# Reading a Binding Surface: A DsrE Family Protein and Its Designed Partner

## The surface

The part of the target that this binder covers is rich in proline and dotted with charge. Pro60 and Pro83 offer firm greasy patches. Around them lie the acidic residues Asp56, Glu61, Glu63 and Asp84, the basic residue Arg82, and stretches of loop whose backbone is open to hydrogen bonds. The target is a DsrE family protein from Pseudonocardia, and its partner is a small helical protein of 88 residues.

Target sequence: MSSDRPVRVVVQHDTIDRDAVRAVTNLLRALPGARVRLVLHGPAVLTSRADLTELDDLPPEAEVVACRTALRDRGIDPADLRPDVGTVPSGVAEVVQLQHDGWSYLRV

Starting binder sequence: SEERLRIVRELLRAFGRARSPREVADIIEEYPFEERVIGKEIARRIVKRHREAKGAPFVYALRLAEELLSDEEFMEELEEKYEEALRR

Backbone model:
Amino acid sequence: MSSDRPVRVVVQHDTIDRDAVRAVTNLLRALPGARVRLVLHGPAVLTSRADLTELDDLPPEAEVVACRTALRDRGIDPADLRPDVGTVPSGVAEVVQLQHDGWSYLRV
Amino acid sequence: SEERLRIVRELLRAFGRARSPREVADIIEEYPFEERVIGKEIARRIVKRHREAKGAPFVYALRLAEELLSDEEFMEELEEKYEEALRR
Repeated sequence: MSSDRPVRVVVQHDTIDRDAVRAVTNLLRALPGARVRLVLHGPAVLTSRADLTELDDLPPEAEVVACRTALRDRGIDPADLRPDVGTVPSGVAEVVQLQHDGWSYLRV
Repeated sequence: SEERLRIVRELLRAFGRARSPREVADIIEEYPFEERVIGKEIARRIVKRHREAKGAPFVYALRLAEELLSDEEFMEELEEKYEEALRR
């Protein structure tokens, strides 16, 4: 029986840098067809701002979401967010829910 | 594929009417995963144009995205990226 089930990975990231983009790029190169959901929380939600460039090279097939609680805590106006970044009410809840749903977990 | 090209044109027109980055993100979320890849590539182009416009309202970058409907080379490039993403 062939495995048609894609690898599903939730990537948790909480720092302001390009490390998550590098990790996701390497992951998709190593595991083509993997489903990747990058969850930004804590300080990392700053990179969801449209005027910052840390996420520019994120593969477009990787889904990326920012924690709304962290955005509010940092006064980040939704009008200033990148249109290629989604949001979720709670980043930690998203990571927990996806693991409950069978996603592999990776912290970078 | 003419169906996929139609979807790309639909996305570009919808993005051109959007008034904010959040409306663009909402439009992308309305599509199946494969079409969201296209939407995100377009959105990334919009973000880069917004930065280049330094201080201009976001709708200026959206106006430029509408102009891409007439750019056959860009449309073909976008379709190729879509097909490439599907092969992964």

Two binder helices do most of the covering. Helix 2 brings Pro21, Arg22, Val24 and Ala25 to the region from Pro78 to Val85. Helix 3 runs from Phe33 to Arg51 and lies over the loops from Ala50 to Ala62, also reaching Glu63, Arg82, Pro83 and Asp84. Phe58 in helix 4 and Arg88 at the chain's end add smaller contacts.

The structures are computed models, and every effect on binding below is a computed score's estimate, not a laboratory result.

Each candidate is the parent, meaning the best design so far, plus the edit named. Try to answer before reading on.

## 1. Phe58Tyr

Q: The binder's Phe58, in helix 4, packs against the target's Pro83. Would the binder be predicted to bind better or worse after Phe58Tyr?

A: Worse, according to the prediction, so Phe58 stays. Tyr58 makes only marginal contact with Pro83. Elsewhere, the binder's Arg88 now packs on the target's Gly33, while Glu41 loses its contact with Pro60. A likely reason is that tyrosine's added hydroxyl is less at ease than a plain aromatic ring against a greasy proline.

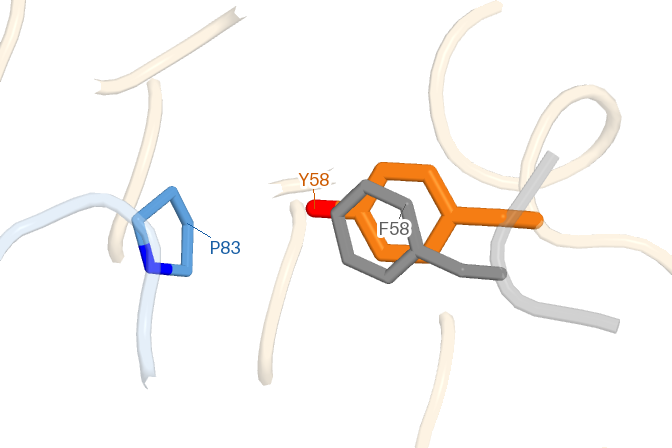
Close-up of Phe58Tyr beside the target's Pro83, with the old side chain in gray, the new one in orange and the target in blue. Only one of the repeated predictions is pictured each time, with dashes for its possible hydrogen bonds; the description keeps to bonds found in a majority of the models.

## 2. Lys40Leu

Q: Lys40 sits in the binder's helix 3. Its side chain hydrogen-bonds to the backbone of the target's Pro60 and Ala62 and packs on Asp84. Statement: Lys40Leu would impair predicted recognition of the target. True?

A: True, and the predicted loss is large; Lys40 stays. The model no longer settles on a trustworthy placement, so there are no new contacts to read. Leucine has neither the charge nor the hydrogen-bonding ability of lysine, which probably matters beside an acidic residue and exposed backbone.

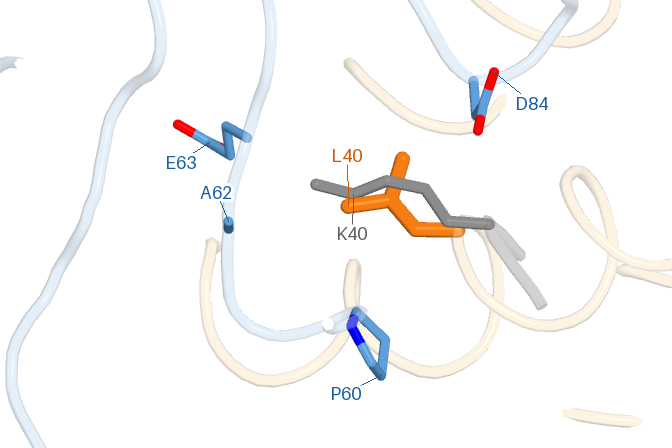
Close-up of Lys40Leu with the target's Pro60, Ala62, Glu63 and Asp84.

## 3. Lys40Ala

Q: The same lysine, with the same contacts to Pro60, Ala62 and Asp84, is now cut back to a methyl group. Is the Lys40Ala variant predicted to be the better binder here?

A: No, it is predicted to be far worse, and the parent is unchanged. Again the binder has no reliably modelled position on the target. Alanine is small where leucine is bulky, yet both lack a positive charge and a polar end, so that shared lack is the likelier cause.

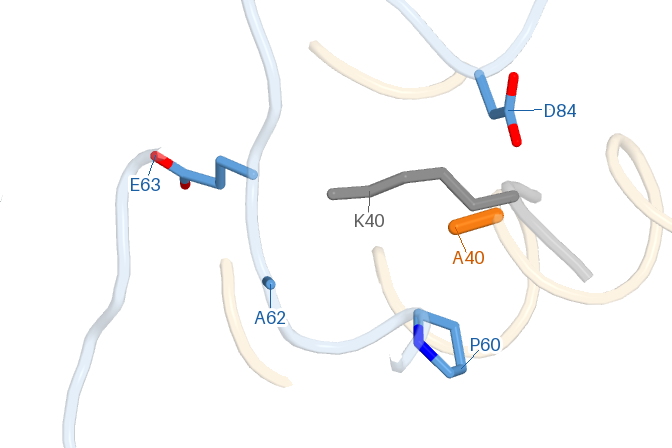
Close-up of Lys40Ala with the target's Pro60, Ala62, Glu63 and Asp84.

## 4. Val37Ala with Glu77Arg

Q: Val37, in helix 3, packs on the target's Pro60 and Glu61. Glu77, in helix 5, has no lasting contact with the target. Is predicted binding lost when Val37Ala and Glu77Arg are made together?

A: No, it is about the same, and the parent is kept without either edit. Ala37 still touches Pro60 and Glu61, and Arg77 finds no steady partner. The binder's Phe33 loses its contact with Glu61, and Glu41 its contact with Pro60. Ala37 may simply keep enough nonpolar contact, but the pair is tested only together, so small opposing effects could be hidden.

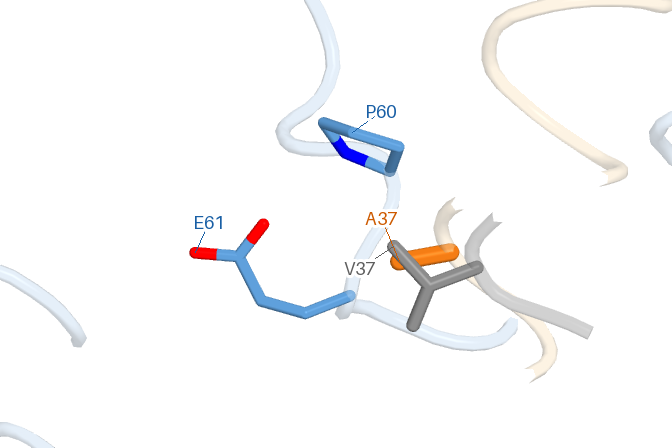
Close-up of Val37Ala with the target's Pro60 and Glu61.

## 5. Lys40Arg

Q: Lys40 returns, still hydrogen-bonded to the backbone of Pro60 and Ala62 and packed on Asp84. This edit swaps one positive side chain for another. How does the Lys40Arg variant stack up against the parent on predicted binding?

A: Ahead of it, so Arg40 is carried forward in the new parent. Arg40 keeps the hydrogen bonds to the backbone of Pro60 and Ala62 and the packing on Asp84, and adds packing on Glu63. Arginine's larger charged group probably suits this acidic neighborhood.

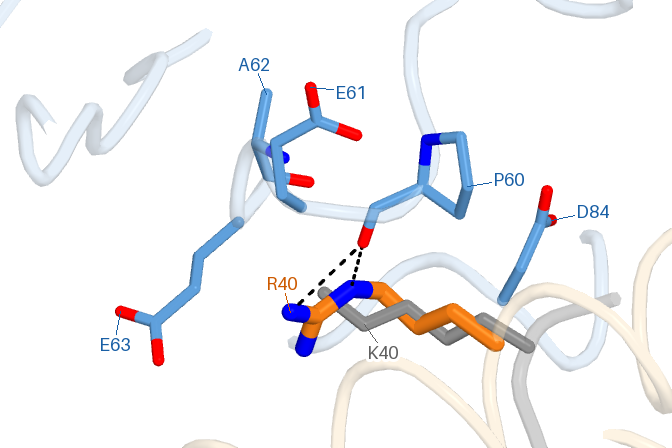
Close-up of Lys40Arg with the target's Pro60, Glu61, Ala62, Glu63 and Asp84.

## 6. Val47Ile

Q: In the parent, which now has Arg40, Val47 of helix 3 packs on the target's Ala50 and Pro83. Would the binder be predicted to bind better or worse after Val47Ile, which adds one carbon?

A: Worse, by the model's estimate, and Val47 stays. Ile47 keeps Pro83 but trades Ala50 for Arg82, and the binder's Arg51 no longer packs on Thr53. The extra carbon may shift the local packing, though these contact changes are too modest to settle the matter.

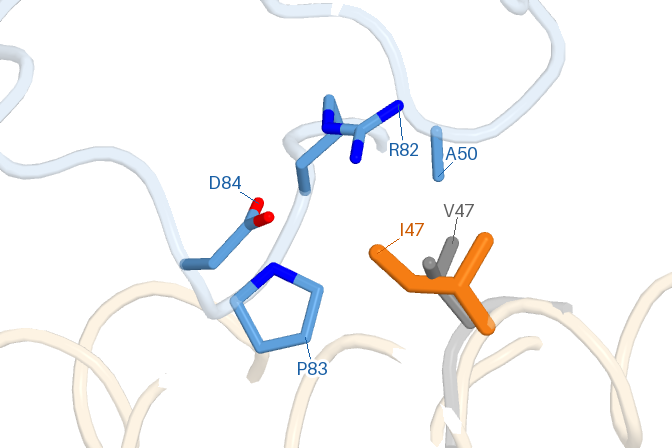
Close-up of Val47Ile with the target's Ala50, Arg82, Pro83 and Asp84.

## 7. Ala25Tyr

Q: Ala25, in helix 2, is a small residue packed on the target's Pro83. Statement: Ala25Tyr would impair predicted recognition of the target. True?

A: True, recognition is predicted to suffer badly, and Ala25 stays. The modelled complex loses its confident arrangement, leaving no contacts for Tyr25 that can be relied on. Tyrosine is far larger than alanine, and there may be no room for it this close to Pro83.

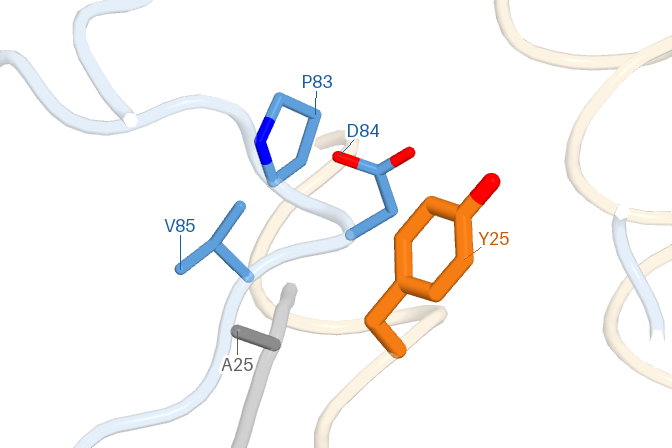
Close-up of Ala25Tyr with the target's Pro83, Asp84 and Val85.

## 8. Arg22Gln with Arg51Ala

Q: Two arginines change at once. Arg22, in helix 2, lies near the target's Arg68, a like charge, in the parent's model; in the starting model it hydrogen-bonds to the backbone of Arg82 and Val85. Arg51, in helix 3, forms a salt bridge with Asp56, hydrogen-bonds to the backbone of Ala50 and Leu52, packs on Thr53 and lies near Arg82. Is the Arg22Gln and Arg51Ala variant predicted to be the better binder here?

A: No, it is predicted to be far worse, and both arginines stay. No dependable docked position remains, so neither new residue has contacts to report. Removing two positive charges, one of them paired with Asp56, is a plausible cause, but the test cannot say which edit does the damage.

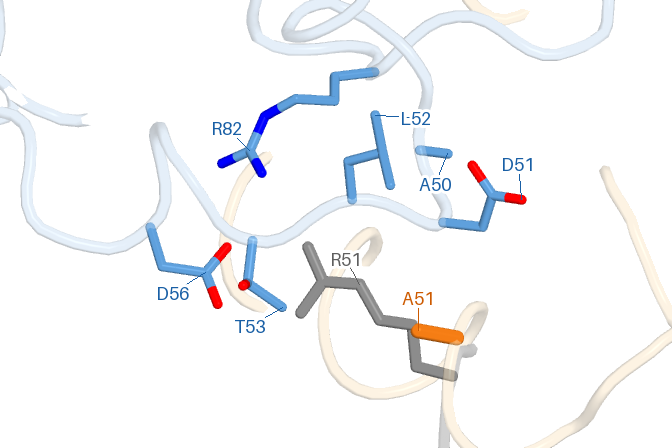
Close-up of Arg51Ala with the target's Ala50, Asp51, Leu52, Thr53, Asp56 and Arg82.

## 9. Arg36Tyr

Q: Arg36, in helix 3, forms a salt bridge with the target's Glu63, although the target's Arg35, a like charge, is also close. Is predicted binding lost with Arg36Tyr?

A: Yes, it declines sharply in the prediction, and Arg36 stays. The model cannot place this candidate with confidence. Tyrosine carries no positive charge to pair with Glu63, and losing that pairing probably outweighs any relief from the nearby Arg35.

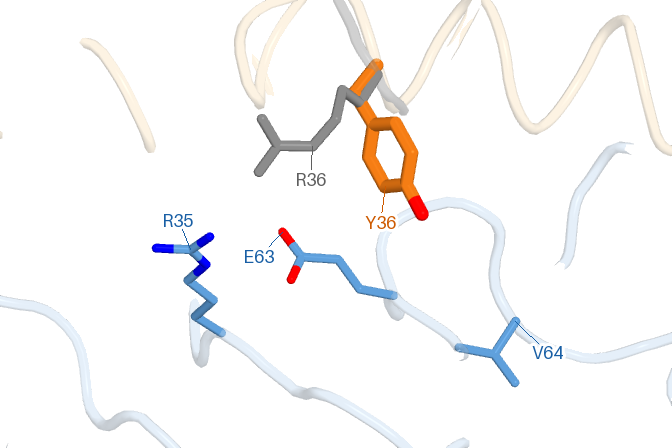
Close-up of Arg36Tyr with the target's Arg35, Glu63 and Val64.

## 10. Arg36Trp

Q: The same arginine, paired with Glu63 and near Arg35, is replaced by a larger aromatic residue. How does the Arg36Trp variant stack up against the parent on predicted binding?

A: Far behind it, and Arg36 stays. Once more there is no settled pose from which to read contacts. Like tyrosine, tryptophan cannot replace the positive charge facing Glu63, which is the simplest explanation covering both edits.

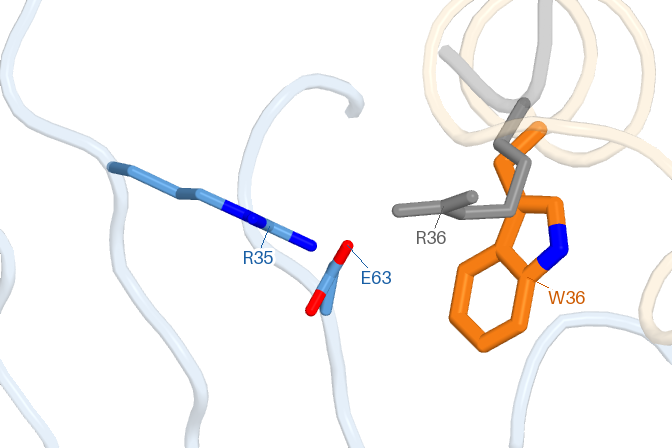
Close-up of Arg36Trp with the target's Arg35 and Glu63.

## 11. Arg40Ile

Q: Arg40 hydrogen-bonds to the backbone of Pro60 and Ala62 and packs on Glu63 and Asp84. Would the binder be predicted to bind better or worse after Arg40Ile?

A: Much worse, on the computed estimate, and Arg40 stays. The predicted complex is too uncertain to show what Ile40 touches. Isoleucine is nonpolar and uncharged, so it can neither replace the hydrogen bonds nor answer the acidic residues.

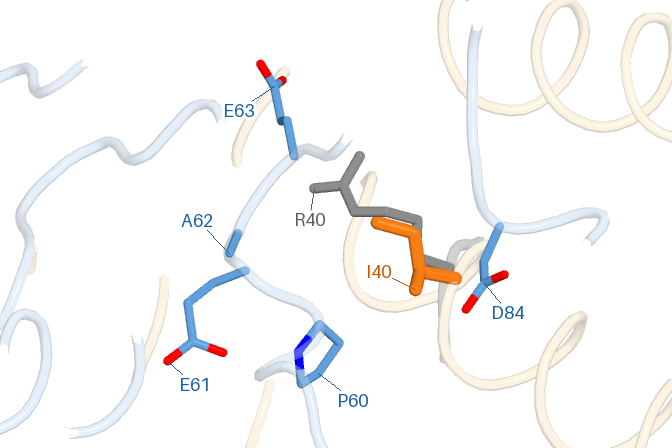
Close-up of Arg40Ile, the variant laid onto the earlier design's pose, with the target's Pro60, Glu61, Ala62, Glu63 and Asp84.

## 12. Ala25Met

Q: Ala25, packed on Pro83, is now exchanged for a long, flexible, greasy side chain. Statement: Ala25Met would impair predicted recognition of the target. True?

A: True, with a large predicted loss, and Ala25 stays. The model offers no convincing placement for the binder. Methionine and tyrosine differ in shape and polarity but are both much bigger than alanine, so size is the likely problem.

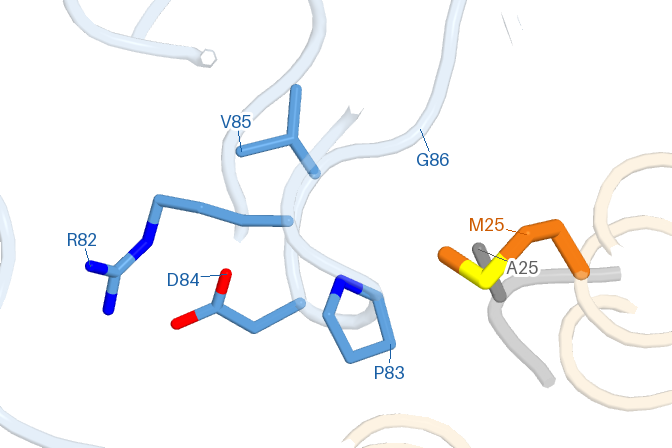
Close-up of Ala25Met with the target's Arg82, Pro83, Asp84, Val85 and Gly86.

## 13. Pro21Leu with Glu41Leu

Q: Pro21, in helix 2, packs on the target's Pro83, and Glu41, in helix 3, packs on Pro60. Both become leucine. Is the Pro21Leu and Glu41Leu variant predicted to be the better binder here?

A: Yes, it is predicted better, and both leucines are carried forward. Leu21 still packs on Pro83 and Leu41 on Pro60. The binder's Lys81 now packs on Pro60, and Arg88 hydrogen-bonds to the backbone of Ala34. Against that, Glu84 comes near Glu61, a like charge, and Phe58 loses Pro83. Greasy leucines plausibly suit the two prolines, but the gain cannot be divided between the edits.

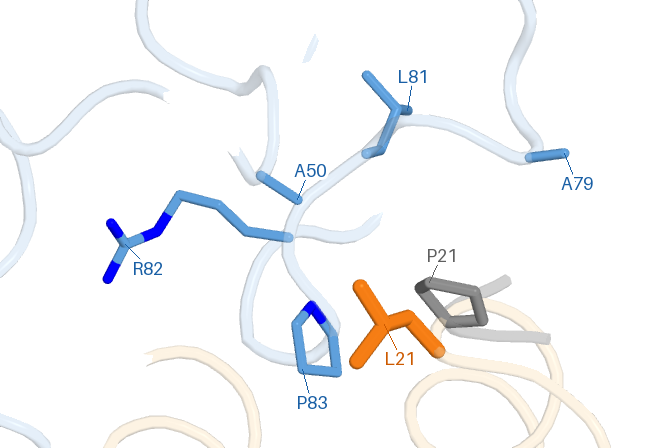
Close-up of Pro21Leu with the target's Ala50, Ala79, Leu81, Arg82 and Pro83.

## 14. Leu21Lys

Q: The parent now has Leu21, Arg40 and Leu41. Leu21 packs on the target's Pro83. Is predicted binding lost with Leu21Lys?

A: No, it is predicted to gain, and Lys21 is carried forward. Lys21 packs on Ala50 and Pro83 and hydrogen-bonds to the backbone of Ala79. Farther away, the binder's Ala85 packs on Glu61, and Arg88 packs on Leu28 and forms a backbone-to-backbone hydrogen bond with Gly33. Val47 loses Ala50, and Lys81 loses both Pro60 and its salt bridge with Glu61. Lysine probably helps by combining a long nonpolar stretch with a polar end.

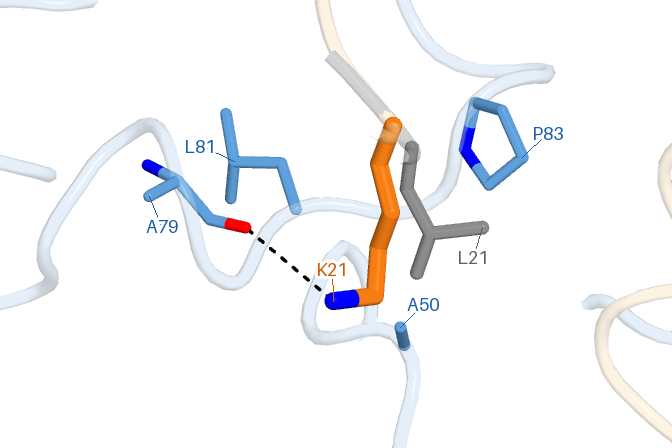
Close-up of Leu21Lys with the target's Ala50, Ala79, Leu81 and Pro83.

## 15. Val47Ile

Q: This edit was tried earlier, but the parent now has Lys21 and Leu41 as well as Arg40. In it, Val47 packs on Pro83 alone. How does the Val47Ile variant stack up against the parent on predicted binding?

A: Roughly level, so Val47 stays. Ile47 packs on Arg82 and Pro83. In this parent Val47 has no contact with Ala50 to lose, which may be why the swap costs less than before, though the contacts do not prove it.

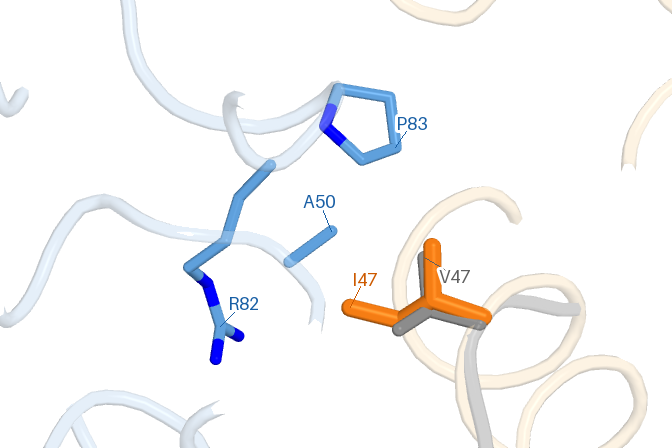
Close-up of Val47Ile with the target's Ala50, Arg82 and Pro83.

## 16. Lys21Phe

Q: Lys21 packs on Ala50 and Pro83 and hydrogen-bonds to the backbone of Ala79. Would the binder be predicted to bind better or worse after Lys21Phe?

A: Worse, the prediction suggests, and Lys21 stays. Phe21 keeps the packing on Ala50 and Pro83 but loses the hydrogen bond to Ala79. The binder's Arg40 gains packing on Glu63, Ala43 on Asp84 and Val47 on Ala50, while Ala85 loses Glu61 and Arg88 loses Leu28 and Gly33. Phenylalanine's side chain cannot hydrogen-bond, which probably contributes.

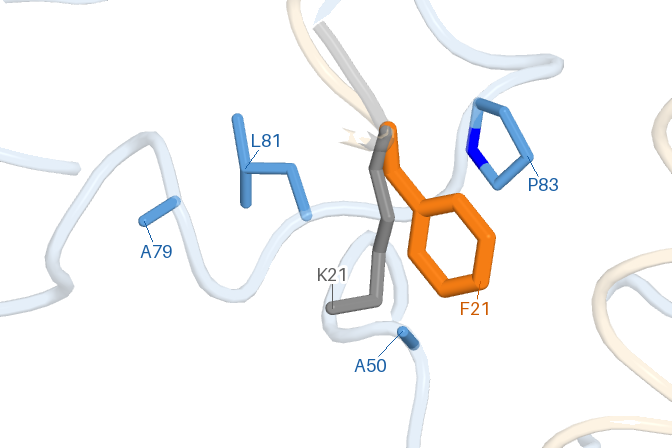
Close-up of Lys21Phe with the target's Ala50, Ala79, Leu81 and Pro83.

## 17. Arg22His

Q: Arg22 packs on the target's Pro78 and Leu81 and hydrogen-bonds to the backbone of Arg82 and Val85. Statement: Arg22His would impair predicted recognition of the target. True?

A: True, and severely by prediction, so Arg22 stays. His22 still packs on Pro78 and Leu81 but makes neither backbone hydrogen bond. Some contacts appear: Lys21 packs on Asp80, Ala25 forms a backbone-to-backbone hydrogen bond with Pro83, and Arg40 hydrogen-bonds to the backbone of Ala62. Ala85 loses Glu61, and Arg88 loses Leu28 and Gly33. The shorter histidine probably cannot replace arginine's polar reach.

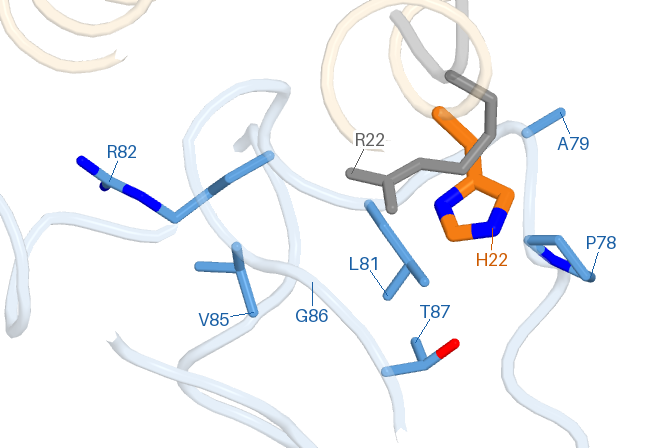
Close-up of Arg22His with the target's Pro78, Ala79, Leu81, Arg82, Val85, Gly86 and Thr87.

## 18. Val47Ile with Arg88Gln

Q: Val47 packs on Pro83. Arg88, at the chain's end, packs on Leu28 and Pro59, forms a salt bridge with Glu61 and shares a backbone-to-backbone hydrogen bond with Gly33. Is the Val47Ile and Arg88Gln variant predicted to be the better binder here?

A: No, it is predicted to be comparable, and neither edit is kept. Ile47 packs on Arg82 and Pro83, Gln88 only grazes Gly33, and Arg40 gains a salt bridge with Glu63. Val47Ile alone is also level in this parent, so Arg88Gln seems to add little cost, perhaps because the new salt bridge makes up for the lost one.

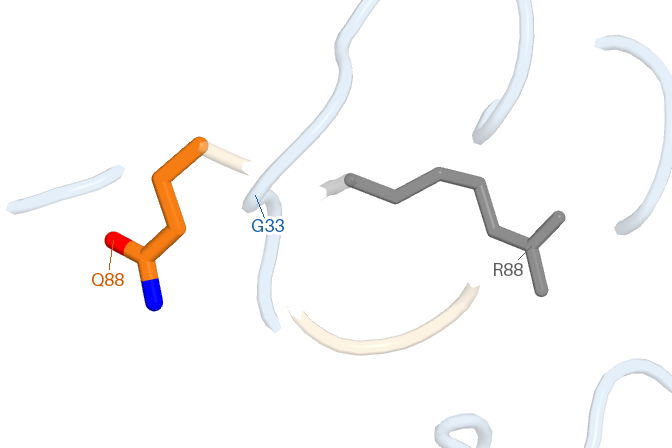
Close-up of Arg88Gln, the old binder laid onto the new pose, with the target's Gly33.

## 19. Ala43Gly

Q: Ala43, in helix 3, packs on the target's Pro83. Is predicted binding lost with Ala43Gly, which removes only a methyl group?

A: Yes, it is predicted to decline, and Ala43 stays. Gly43 hardly meets Pro83. The binder's Lys21 gains Asp80 and Leu81, and Arg40 gains Glu63, but Ala85 loses Glu61 and Arg88 loses Leu28 and Gly33. The missing methyl group probably weakens the packing, and glycine also tends to loosen a helix.

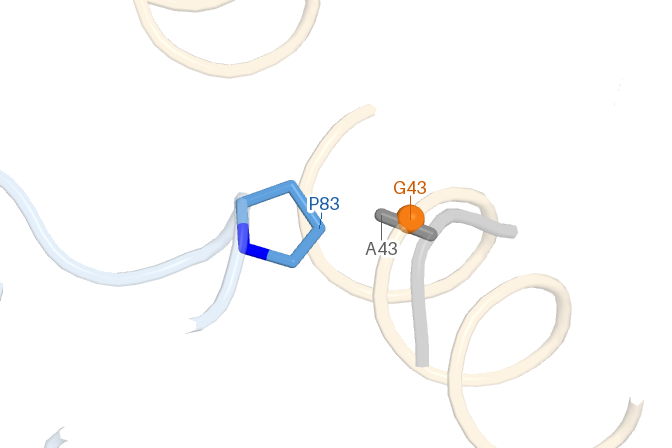
Close-up of Ala43Gly with the target's Pro83.

## The best design

The best design is the parent left standing: the starting binder with Pro21Lys, Lys40Arg and Glu41Leu. It is predicted to bind far better than the start, and its modelled interface is confident.

Final binder sequence: SEERLRIVRELLRAFGRARSKREVADIIEEYPFEERVIGRLIARRIVKRHREAKGAPFVYALRLAEELLSDEEFMEELEEKYEEALRR

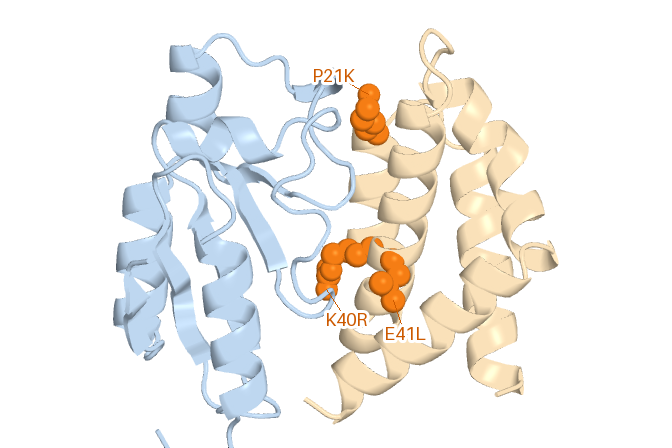
The whole final complex, with the target in pale blue, the binder in pale orange and the side chains that differ from the start as orange spheres.

## What this target wants from a binder

The predictions favor positive, hydrogen-bonding side chains on helix 3 facing the acidic residues and open backbone. At position 40, arginine is predicted to beat lysine, while leucine, alanine and isoleucine all fail badly. Position 36 favors arginine opposite Glu63, and neither tyrosine nor tryptophan substitutes. Position 22 favors arginine over histidine. Arg51 looks useful beside Asp56, but it is tested only together with a change at Arg22.

Around Pro83, fit matters. Position 25 favors small alanine over tyrosine or methionine, and position 43 favors alanine over glycine. Position 58 favors phenylalanine over tyrosine. Position 21 favors lysine, which packs and hydrogen-bonds, over leucine or phenylalanine. Leucine at position 41 suits Pro60, though its share of the gain is never isolated.

Other places look more forgiving. Valine at 47 is the safer choice, since isoleucine is predicted worse in one parent and level in another. Arg88 appears replaceable, and Val37 may be, though it is tested only alongside a second edit.

The main things to avoid are trading the key arginines for uncharged side chains and forcing bulk into position 25.